Biochemist: The target is a thioredoxin from Spirosoma: MVTKLNYSKERKQEVLLPVLLCFMPVDAHQHLMVNNLMEQLQPKITGRIQVLKIEEIVHPGVAQSFSVNQLPCFVLVWQGIELWRQVGFPTGNLLELLEDCLAKTN

The starting nanobody, numbered sequentially, is: QVQLVESGGGLVQAGGSLRLSCAASGRTLIPFSMGWFRQAPGKERESVAAINLIKGTTHYADSVKGRFTISRDNSKNTVYLQMNSLKPEDTAVYYCAASLRFDGVSPEEFDYWGQGTQVTVSS

Computed backbone of the complex, before any changes:
């Protein structure tokens, strides 16, 4: 049995970042548009939200496991719980949407 | 909130095979990694195999490479450990674990643990 000397929920919570799963579209034009959106977002969220791009060729079956049926799709997960999702391109300021969602969870 | 339940343990002769299963029960949890760990009497718990549920990448302890295979059923939250060519030194309690961290591999990076299932390999 592993002894719980220094592993607590407090330490776990301190190192967990929210994760934005970005399910990438197959269409090349849409793929470029989502990449540009993420590149604009990344500097504003570095150290606060981790971005993971999900491509079916590279990550087969992951979209299915999240019940994602249309692309692109954005899913925010924190502490093992899905907090928010957006099917299709965001209709507003993505950073504000993410920040609002995380503030409500706190 | 999440309970992990292992199954498939038991007694087997050296050279035999076992397949362990791990299923989550309770509320929905989205772990980014799941893994199998083991602890033999008088030893510390050690990593056996882990899988990143997003990237699909796997990690194995050197002592089990080529003999054990970790896999996942994408249609349900179940992880398997196929153990082939079992040896007496594989005898241990095997634990399923889940990590909320993206790159969890070592025991301290896993937050949810099952109760364990005994695997005994006789010579």
């Amino acid at each position: 049995m592993v002894t719980k000397l220094n592993y607590s929920k407090e330490r776990k919570q301190e190192v967990l970042l929210p994760v934005l799963l970005c399910f990438m579209p197959v269409d090349a034009h849409q793929h470029l548009m989502v990449n540009n959106l993420m590149e604009q977002l990344q500097p504003k969220i570095t150290g606060r939200i981790q971005v993971l791009k999900i491509e079916e060729i590279v990550h087969p079956g992951v979209a299915q496991s999240f019940s994602v049926n249309q692309l692109p799709c954005f899913v925010l997960v924190w502490q093992g719980i899905e907090l928010w999702r957006q099917v299709g391109f965001p209709t507003g300021n993505l950073l504000e949407l993410l920040e609002d969602c995380l503030a409500k969870t706190n | 909130q999440v309970q992990l339940v292992e199954s498939g343990g038991g007694l087997v002769q050296a050279g035999g095979s076992l397949r362990l299963s791990c299923a989550a029960s309770g509320r929905t949890l989205i772990p980014f990694s799941m893994g199998w760990f083991r602890q033999a009497p008088g030893k510390e718990r050690e990593s056996v195999a882990a899988i990143n549920l997003i990237k699909g990448t796997t990690h194995y302890a050197d002592s089990v490479k080529g003999r054990f295979t970790i896999s996942r059923d994408n249609s349900k939250n179940t992880v398997y450990l196929q153990m082939n060519s079992l040896k007496p030194e594989d005898t241990a309690v095997y634990y399923c674990a889940a990590s909320l961290r993206f790159d969890g591999v070592s025991p301290e990076e896993f937050d949810y643990w099952g109760q364990g299932t005994q695997v005994t390999v006789s010579s």

Structural biologist: All structures and binding effects here are inferred by computation rather than observed.

Biochemist: Is F32T a neutral change for binding?

Structural biologist: No, it's predicted to be very detrimental. The binder's Phe32, in CDR1, rests against Val19 on a target strand. The variant has no reliable placement, perhaps because small, polar threonine cannot cover that hydrophobic spot.

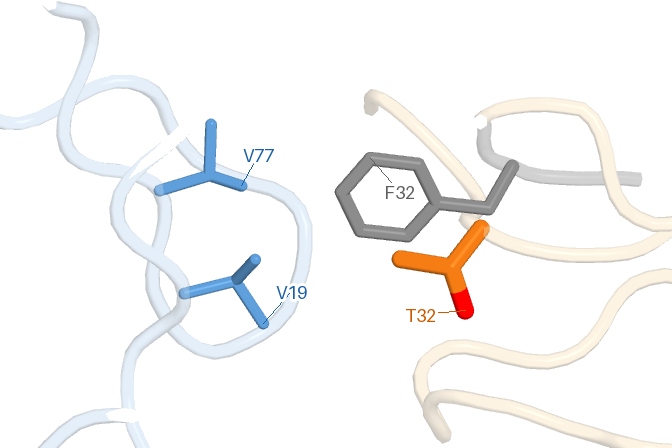
F32T near target Val19 and Val77, with the old side chain gray, the new one orange and target residues blue. Only one of the repeated predictions is pictured each time, with dashes for its possible hydrogen bonds; the description keeps to bonds found in a majority of the models.

Biochemist: Does K55H/E108R reduce binding?

Structural biologist: Yes, in the prediction. Lys55 in CDR2 only grazes target His59, and Glu108 in CDR3 has no stable partner. The variant's position is uncertain, and such sparse contacts don't explain the loss.

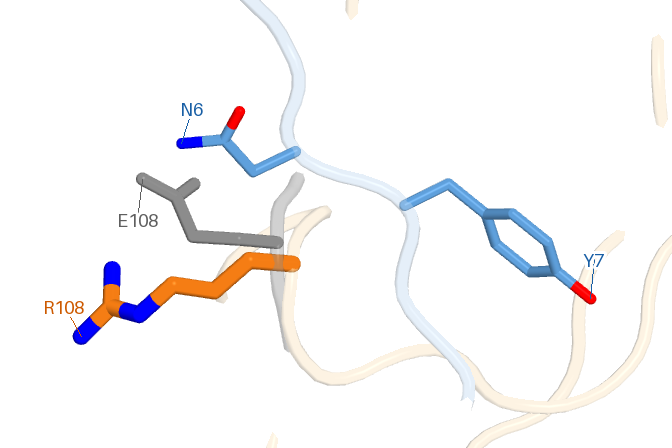
E108R with target Asn6 and Tyr7.

Biochemist: Following T28D/L53I, how does the binder compare with the incumbent?

Structural biologist: It's expected to bind far worse. Thr28 in CDR1 brushes target Gly80, and Leu53 in CDR2 brushes target Val62. No dependable pose emerges. Added charge or altered branching might disturb the loops, but the changes can't be separated.

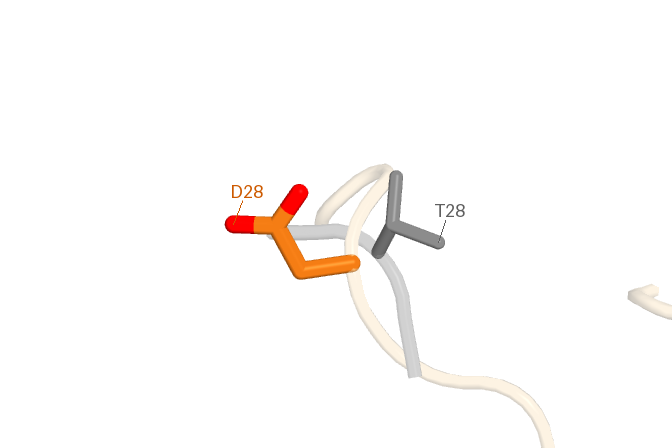
T28D overlaid on the earlier pose, with no target residue close enough to draw.

Biochemist: How would you describe the impact of K55I/Y112S?

Structural biologist: Negative, according to the model, which can't place this design reliably. Lys55 is peripheral and Tyr112 in CDR3 has no consistent target contact, so the interface offers no clear reason.

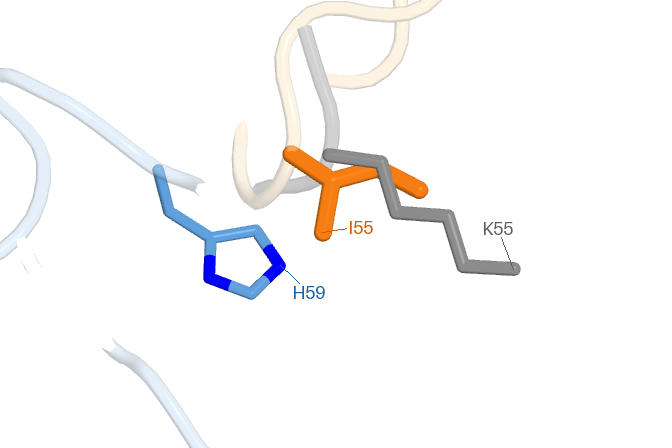
K55I overlaid on the earlier pose, with target His59.

Biochemist: Does L29W/I30E outperform the incumbent?

Structural biologist: No, it's predicted to underperform badly, with no settled pose. In CDR1, Leu29 lies against target Gly80. Ile30 nestles among target Phe66, Val77 and Glu82, with a backbone-to-backbone hydrogen bond to Gly80. Glutamate would bring charge into a largely hydrophobic patch beside another acid, though tryptophan's bulk could also matter.

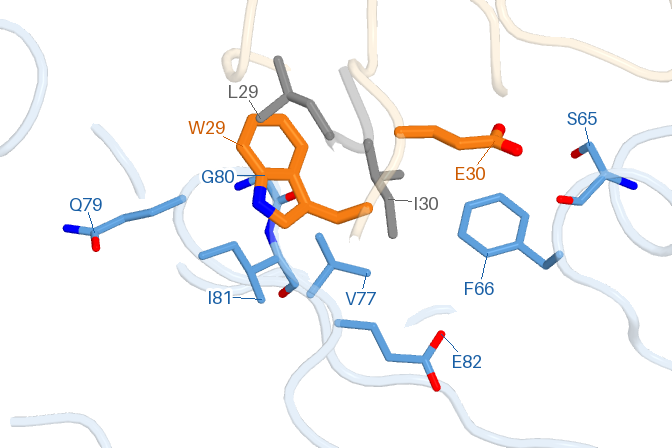
L29W/I30E overlaid on the earlier pose, with target Phe66, Val77, Gly80 and Glu82.

Biochemist: Is I30V alone neutral?

Structural biologist: No, its computed effect is detrimental, and the pose is uncertain. Valine is one carbon shorter, so with the rest of this binder unchanged it may fill the patch at target Phe66 and Val77 less well.

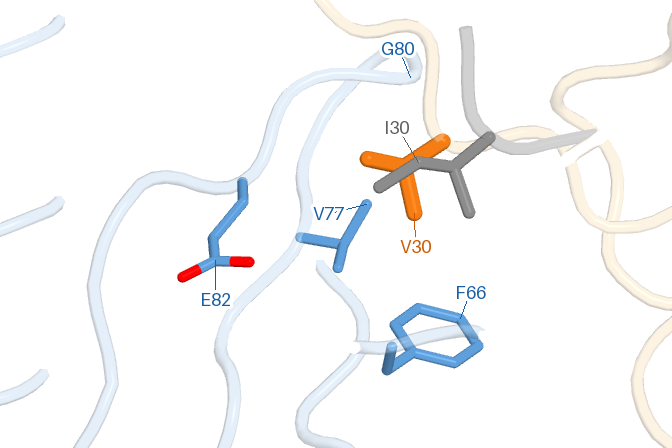
I30V with target Phe66, Val77, Gly80 and Glu82.

Biochemist: Does L29F/I54R weaken binding?

Structural biologist: Yes, sharply, in the prediction. The binder's Ile54, in CDR2, leans on target Phe66, while Leu29 meets Gly80. No trustworthy pose remains. Arginine's charge plausibly suits that aromatic surface poorly, but the new phenylalanine may contribute.

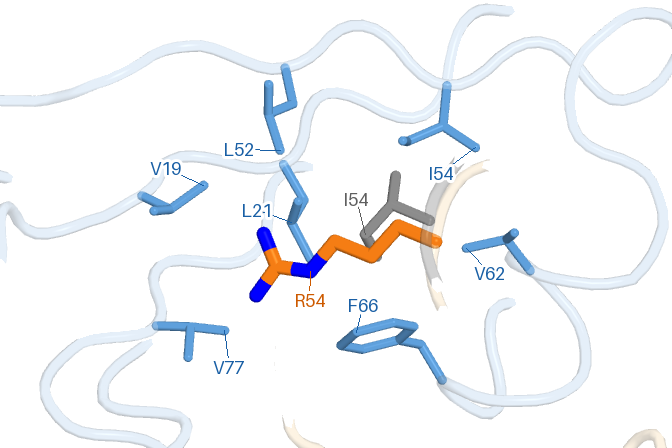
I54R overlaid on the earlier pose, with target Leu52, Val62 and Phe66.

Biochemist: After L29V/R101M, how does binding compare?

Structural biologist: It's modelled as worse, without a clear placement. Valine shortens the side chain facing target Gly80. Methionine removes the charge of Arg101 in CDR3, which lightly touches target Arg11, Lys12 and Leu16. Either could be responsible.

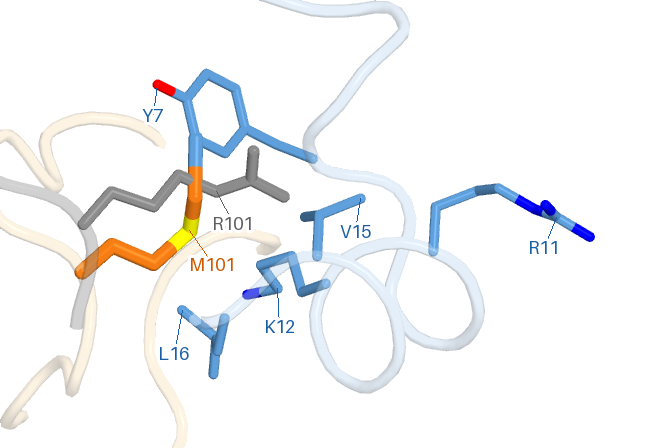
R101M with target Arg11, Lys12 and Leu16.

Biochemist: What is the impact of I30V/F102L?

Structural biologist: Positive, by prediction, so this becomes the incumbent. The pose shifts: Val30 loses target Glu82 but keeps Phe66, Val77 and the Gly80 hydrogen bond. In CDR3, Phe102 sat against target Leu52, whereas Leu102 skims Val19, Gln50 and Leu52. The binder's Arg101 now meets target Lys12. Since I30V alone hurts, F102L appears to supply the gain in this pairing, perhaps by letting the binder reseat.

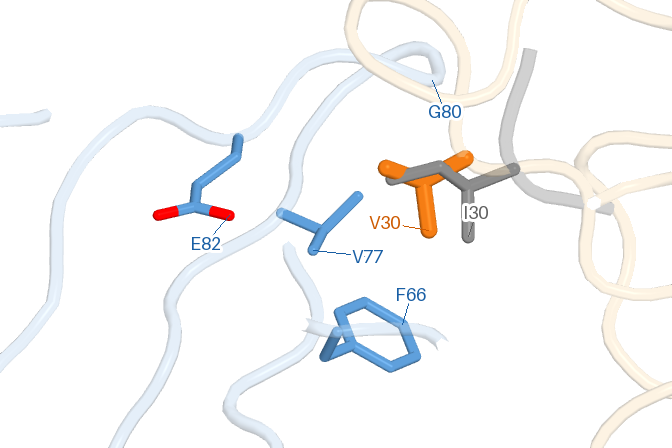
I30V with target Phe66, Val77, Gly80 and Glu82.

Biochemist: Does E108Y outperform that incumbent?

Structural biologist: Yes, it's predicted to, and it's carried forward. Glu108 had come to rest on target Lys9. Tyr108 instead contacts target Leu5 and hydrogen-bonds through backbone to Arg11. The pose moves, and the binder's Arg101 gains a salt bridge with target Glu14. Both the hydrophobic contact and the charge pair may help.

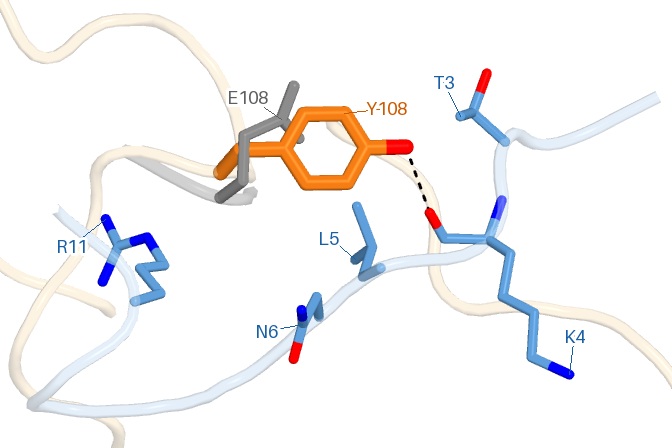
E108Y with target Leu5 and Arg11, the old binder overlaid on the new pose.

Biochemist: Is K55D neutral?

Structural biologist: No, it's expected to be detrimental. Either side chain just grazes target His59, but the pose shifts. The binder's Ile54 gains contact with the target's own Ile54, while Arg101 loses its bridge to Glu14. That distant loss may explain the cost.

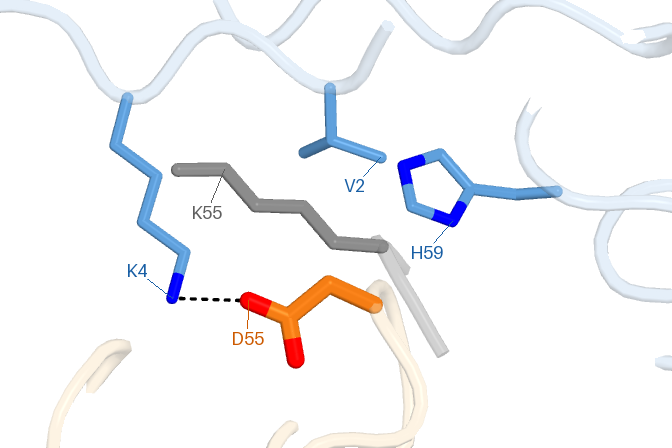
K55D with target Val2, Lys4 and His59.

Biochemist: Does R27L/E109W reduce binding?

Structural biologist: Yes, the predicted drop is large, and no pose is dependable. Arg27 in CDR1 lies along target Ile81, and Glu109 in CDR3 has a backbone hydrogen bond to target Arg11. Replacing both charged residues with hydrophobic ones may unsettle those contacts.

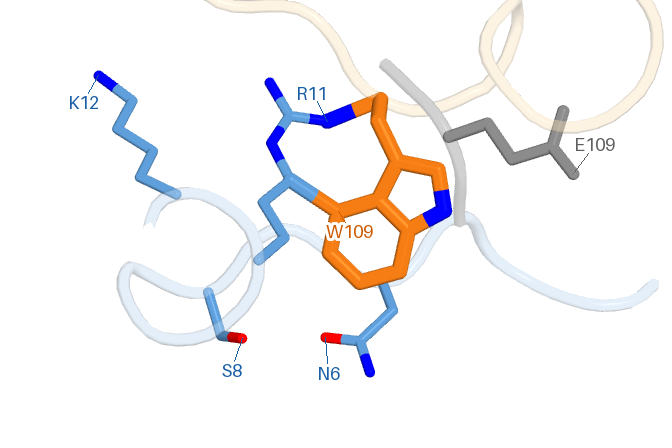
E109W with target Asn6, Ser8, Arg11 and Lys12.

Biochemist: Following F32I/R101N, how does the binder compare?

Structural biologist: Far worse in the model, and its placement is unresolved. Phe32 spans target Val19 and Val77, while Arg101 pairs with Glu14 and touches Leu16. Isoleucine offers less surface and asparagine cannot form a salt bridge, so both are plausible causes.

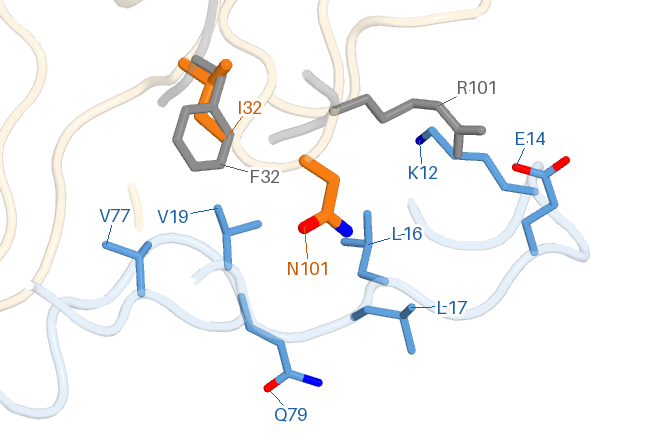
F32I/R101N overlaid on the earlier pose, with target Glu14, Leu16, Val19 and Val77.

Biochemist: How would you describe the impact of P31V/Y108E?

Structural biologist: Positive, the prediction says, making this the incumbent. Position 108 trades target Leu5 and Arg11 for Glu10. In a shifted pose, framework Asn74 gains a hydrogen bond to target Gly61's backbone and contact with Ser65, while the binder's Phe32 loses Val77 and Leu100 loses Gly80.

Restoring Glu108 leaves P31V as the only difference from the I30V/F102L design, which this also beats. Neither proline nor valine at 31 steadily touches the target, so I infer an effect on CDR1's shape.

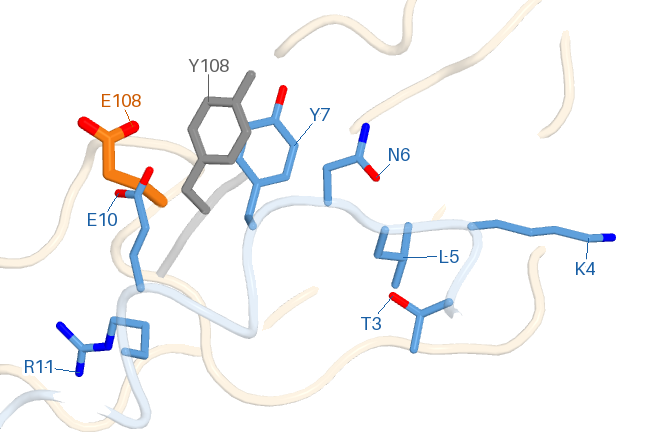
Y108E with target Leu5, Glu10 and Arg11.

Biochemist: Does I54S/P107K outperform the incumbent?

Structural biologist: No, it's computed to fall far short. The binder's Ile54 now rests on target Leu52. Ser54 instead hydrogen-bonds to target Gly80's backbone in a different pose, suggesting a lost hydrophobic anchor. Position 107 in CDR3 has no steady contact either way, though removing proline could loosen the loop.

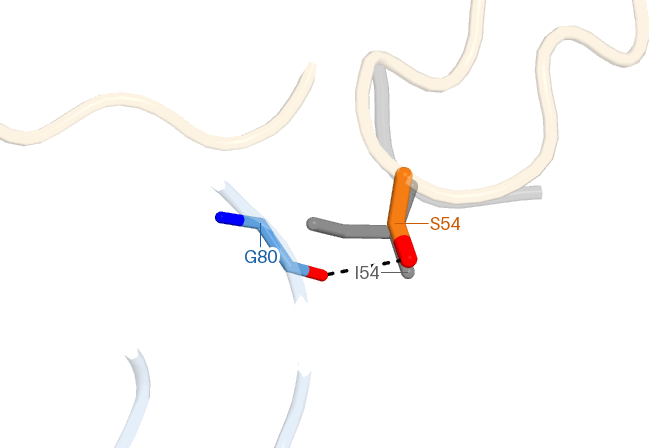
I54S with target Gly80, the old binder overlaid on the new pose.

Biochemist: Is L29F/F110S neutral?

Structural biologist: No, it's predicted to be detrimental. Position 29 still skims target Gly80, and position 110 in CDR3 stays without a stable partner. However, the binder's Asp111 loses its salt bridge with target Arg11, which seems to outweigh relief of the like-charge approach between Arg101 and Arg11. Phe110 may support the loop.

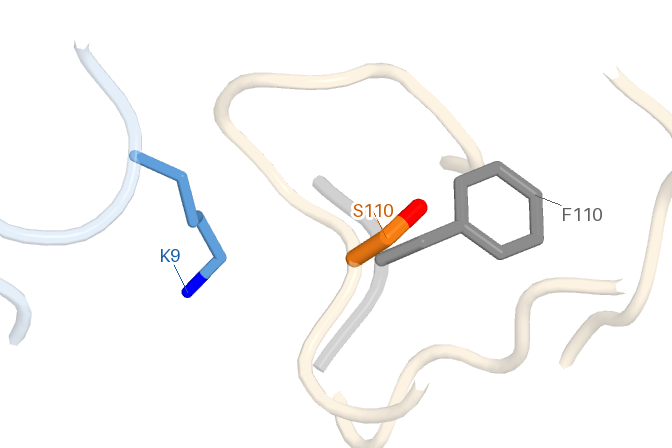
F110S with target Lys9.

Biochemist: Does L29F/I54T reduce binding?

Structural biologist: Yes, greatly, in the model. The binder adopts another pose, with Phe29 lacking steady contact and Thr54 exchanging target Leu52 for a hydrogen bond to Gly80's backbone. The resemblance to serine suggests small polar residues can't hold this position, though neither is tested alone.

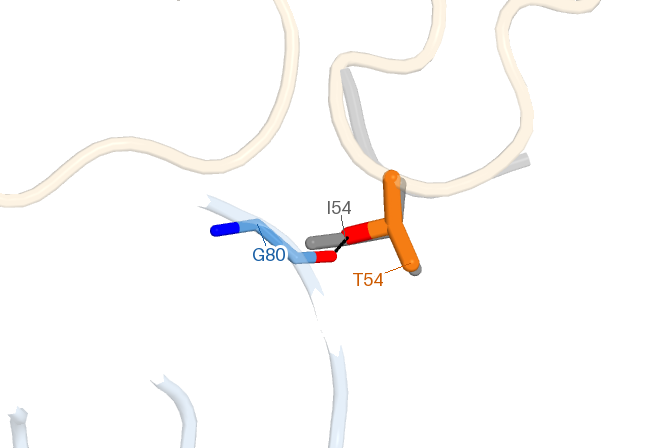
I54T with target Gly80, the old binder overlaid on the new pose.

Biochemist: Following I54L/L102K, how does binding compare?

Structural biologist: It's expected to be far worse, with no reliable pose. Leucine stays hydrophobic but changes the shape meeting target Leu52. Lysine puts a charge where Leu102 lies against target Gln50, near hydrophobic strand residues. Neither can take the blame alone.

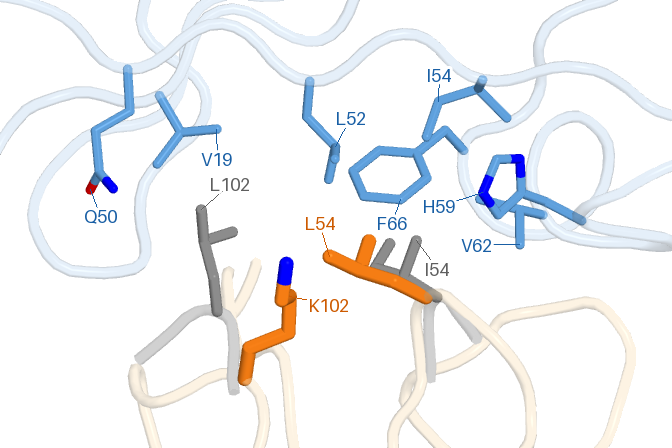
I54L/L102K overlaid on the earlier pose, with target Val19, Gln50 and Leu52.

Biochemist: Which design is best overall?

Structural biologist: I30V/P31V/F102L is predicted to bind far better than the start, with moderate confidence in its interface. Its sequence is: QVQLVESGGGLVQAGGSLRLSCAASGRTLVVFSMGWFRQAPGKERESVAAINLIKGTTHYADSVKGRFTISRDNSKNTVYLQMNSLKPEDTAVYYCAASLRLDGVSPEEFDYWGQGTQVTVSS

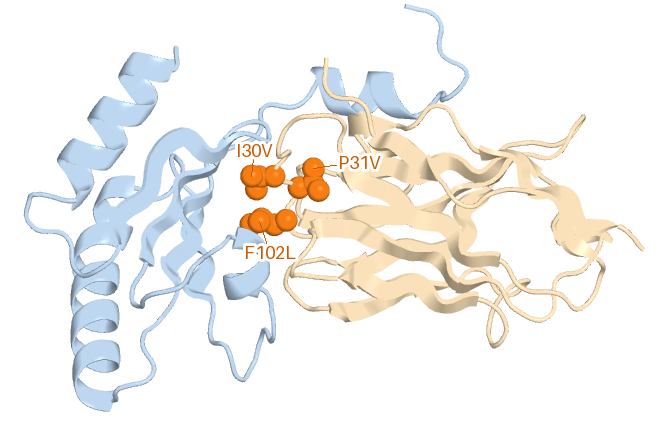
The final complex, with the target pale blue, the binder pale orange and side chains differing from the start as orange spheres.

Biochemist: What does this target want from a binder?

Structural biologist: The predictions favor a hydrophobic core: binder Val30 against target Phe66 and Val77, backbone-bonded to Gly80; aromatic Phe32 on Val19; Ile54 on Leu52; and Leu100 on Leu16 and Gln79. Leu102, beside target Gln50, is favored together with Val30, and valine is preferred to proline at 31.

Around that core, they favor binder Arg101 paired with target Glu14, Asp111 with Arg11, and Asn74 bonded to Gly61's backbone, while framework Trp113 covers target Leu5.

They disfavor shrinking Phe32, reversing Lys55's charge and, less certainly because those changes come in pairs, putting charge at 30 or 102 or replacing Ile54 or Arg101. Even residues that hardly touch the target deserve care, since they may set the pose.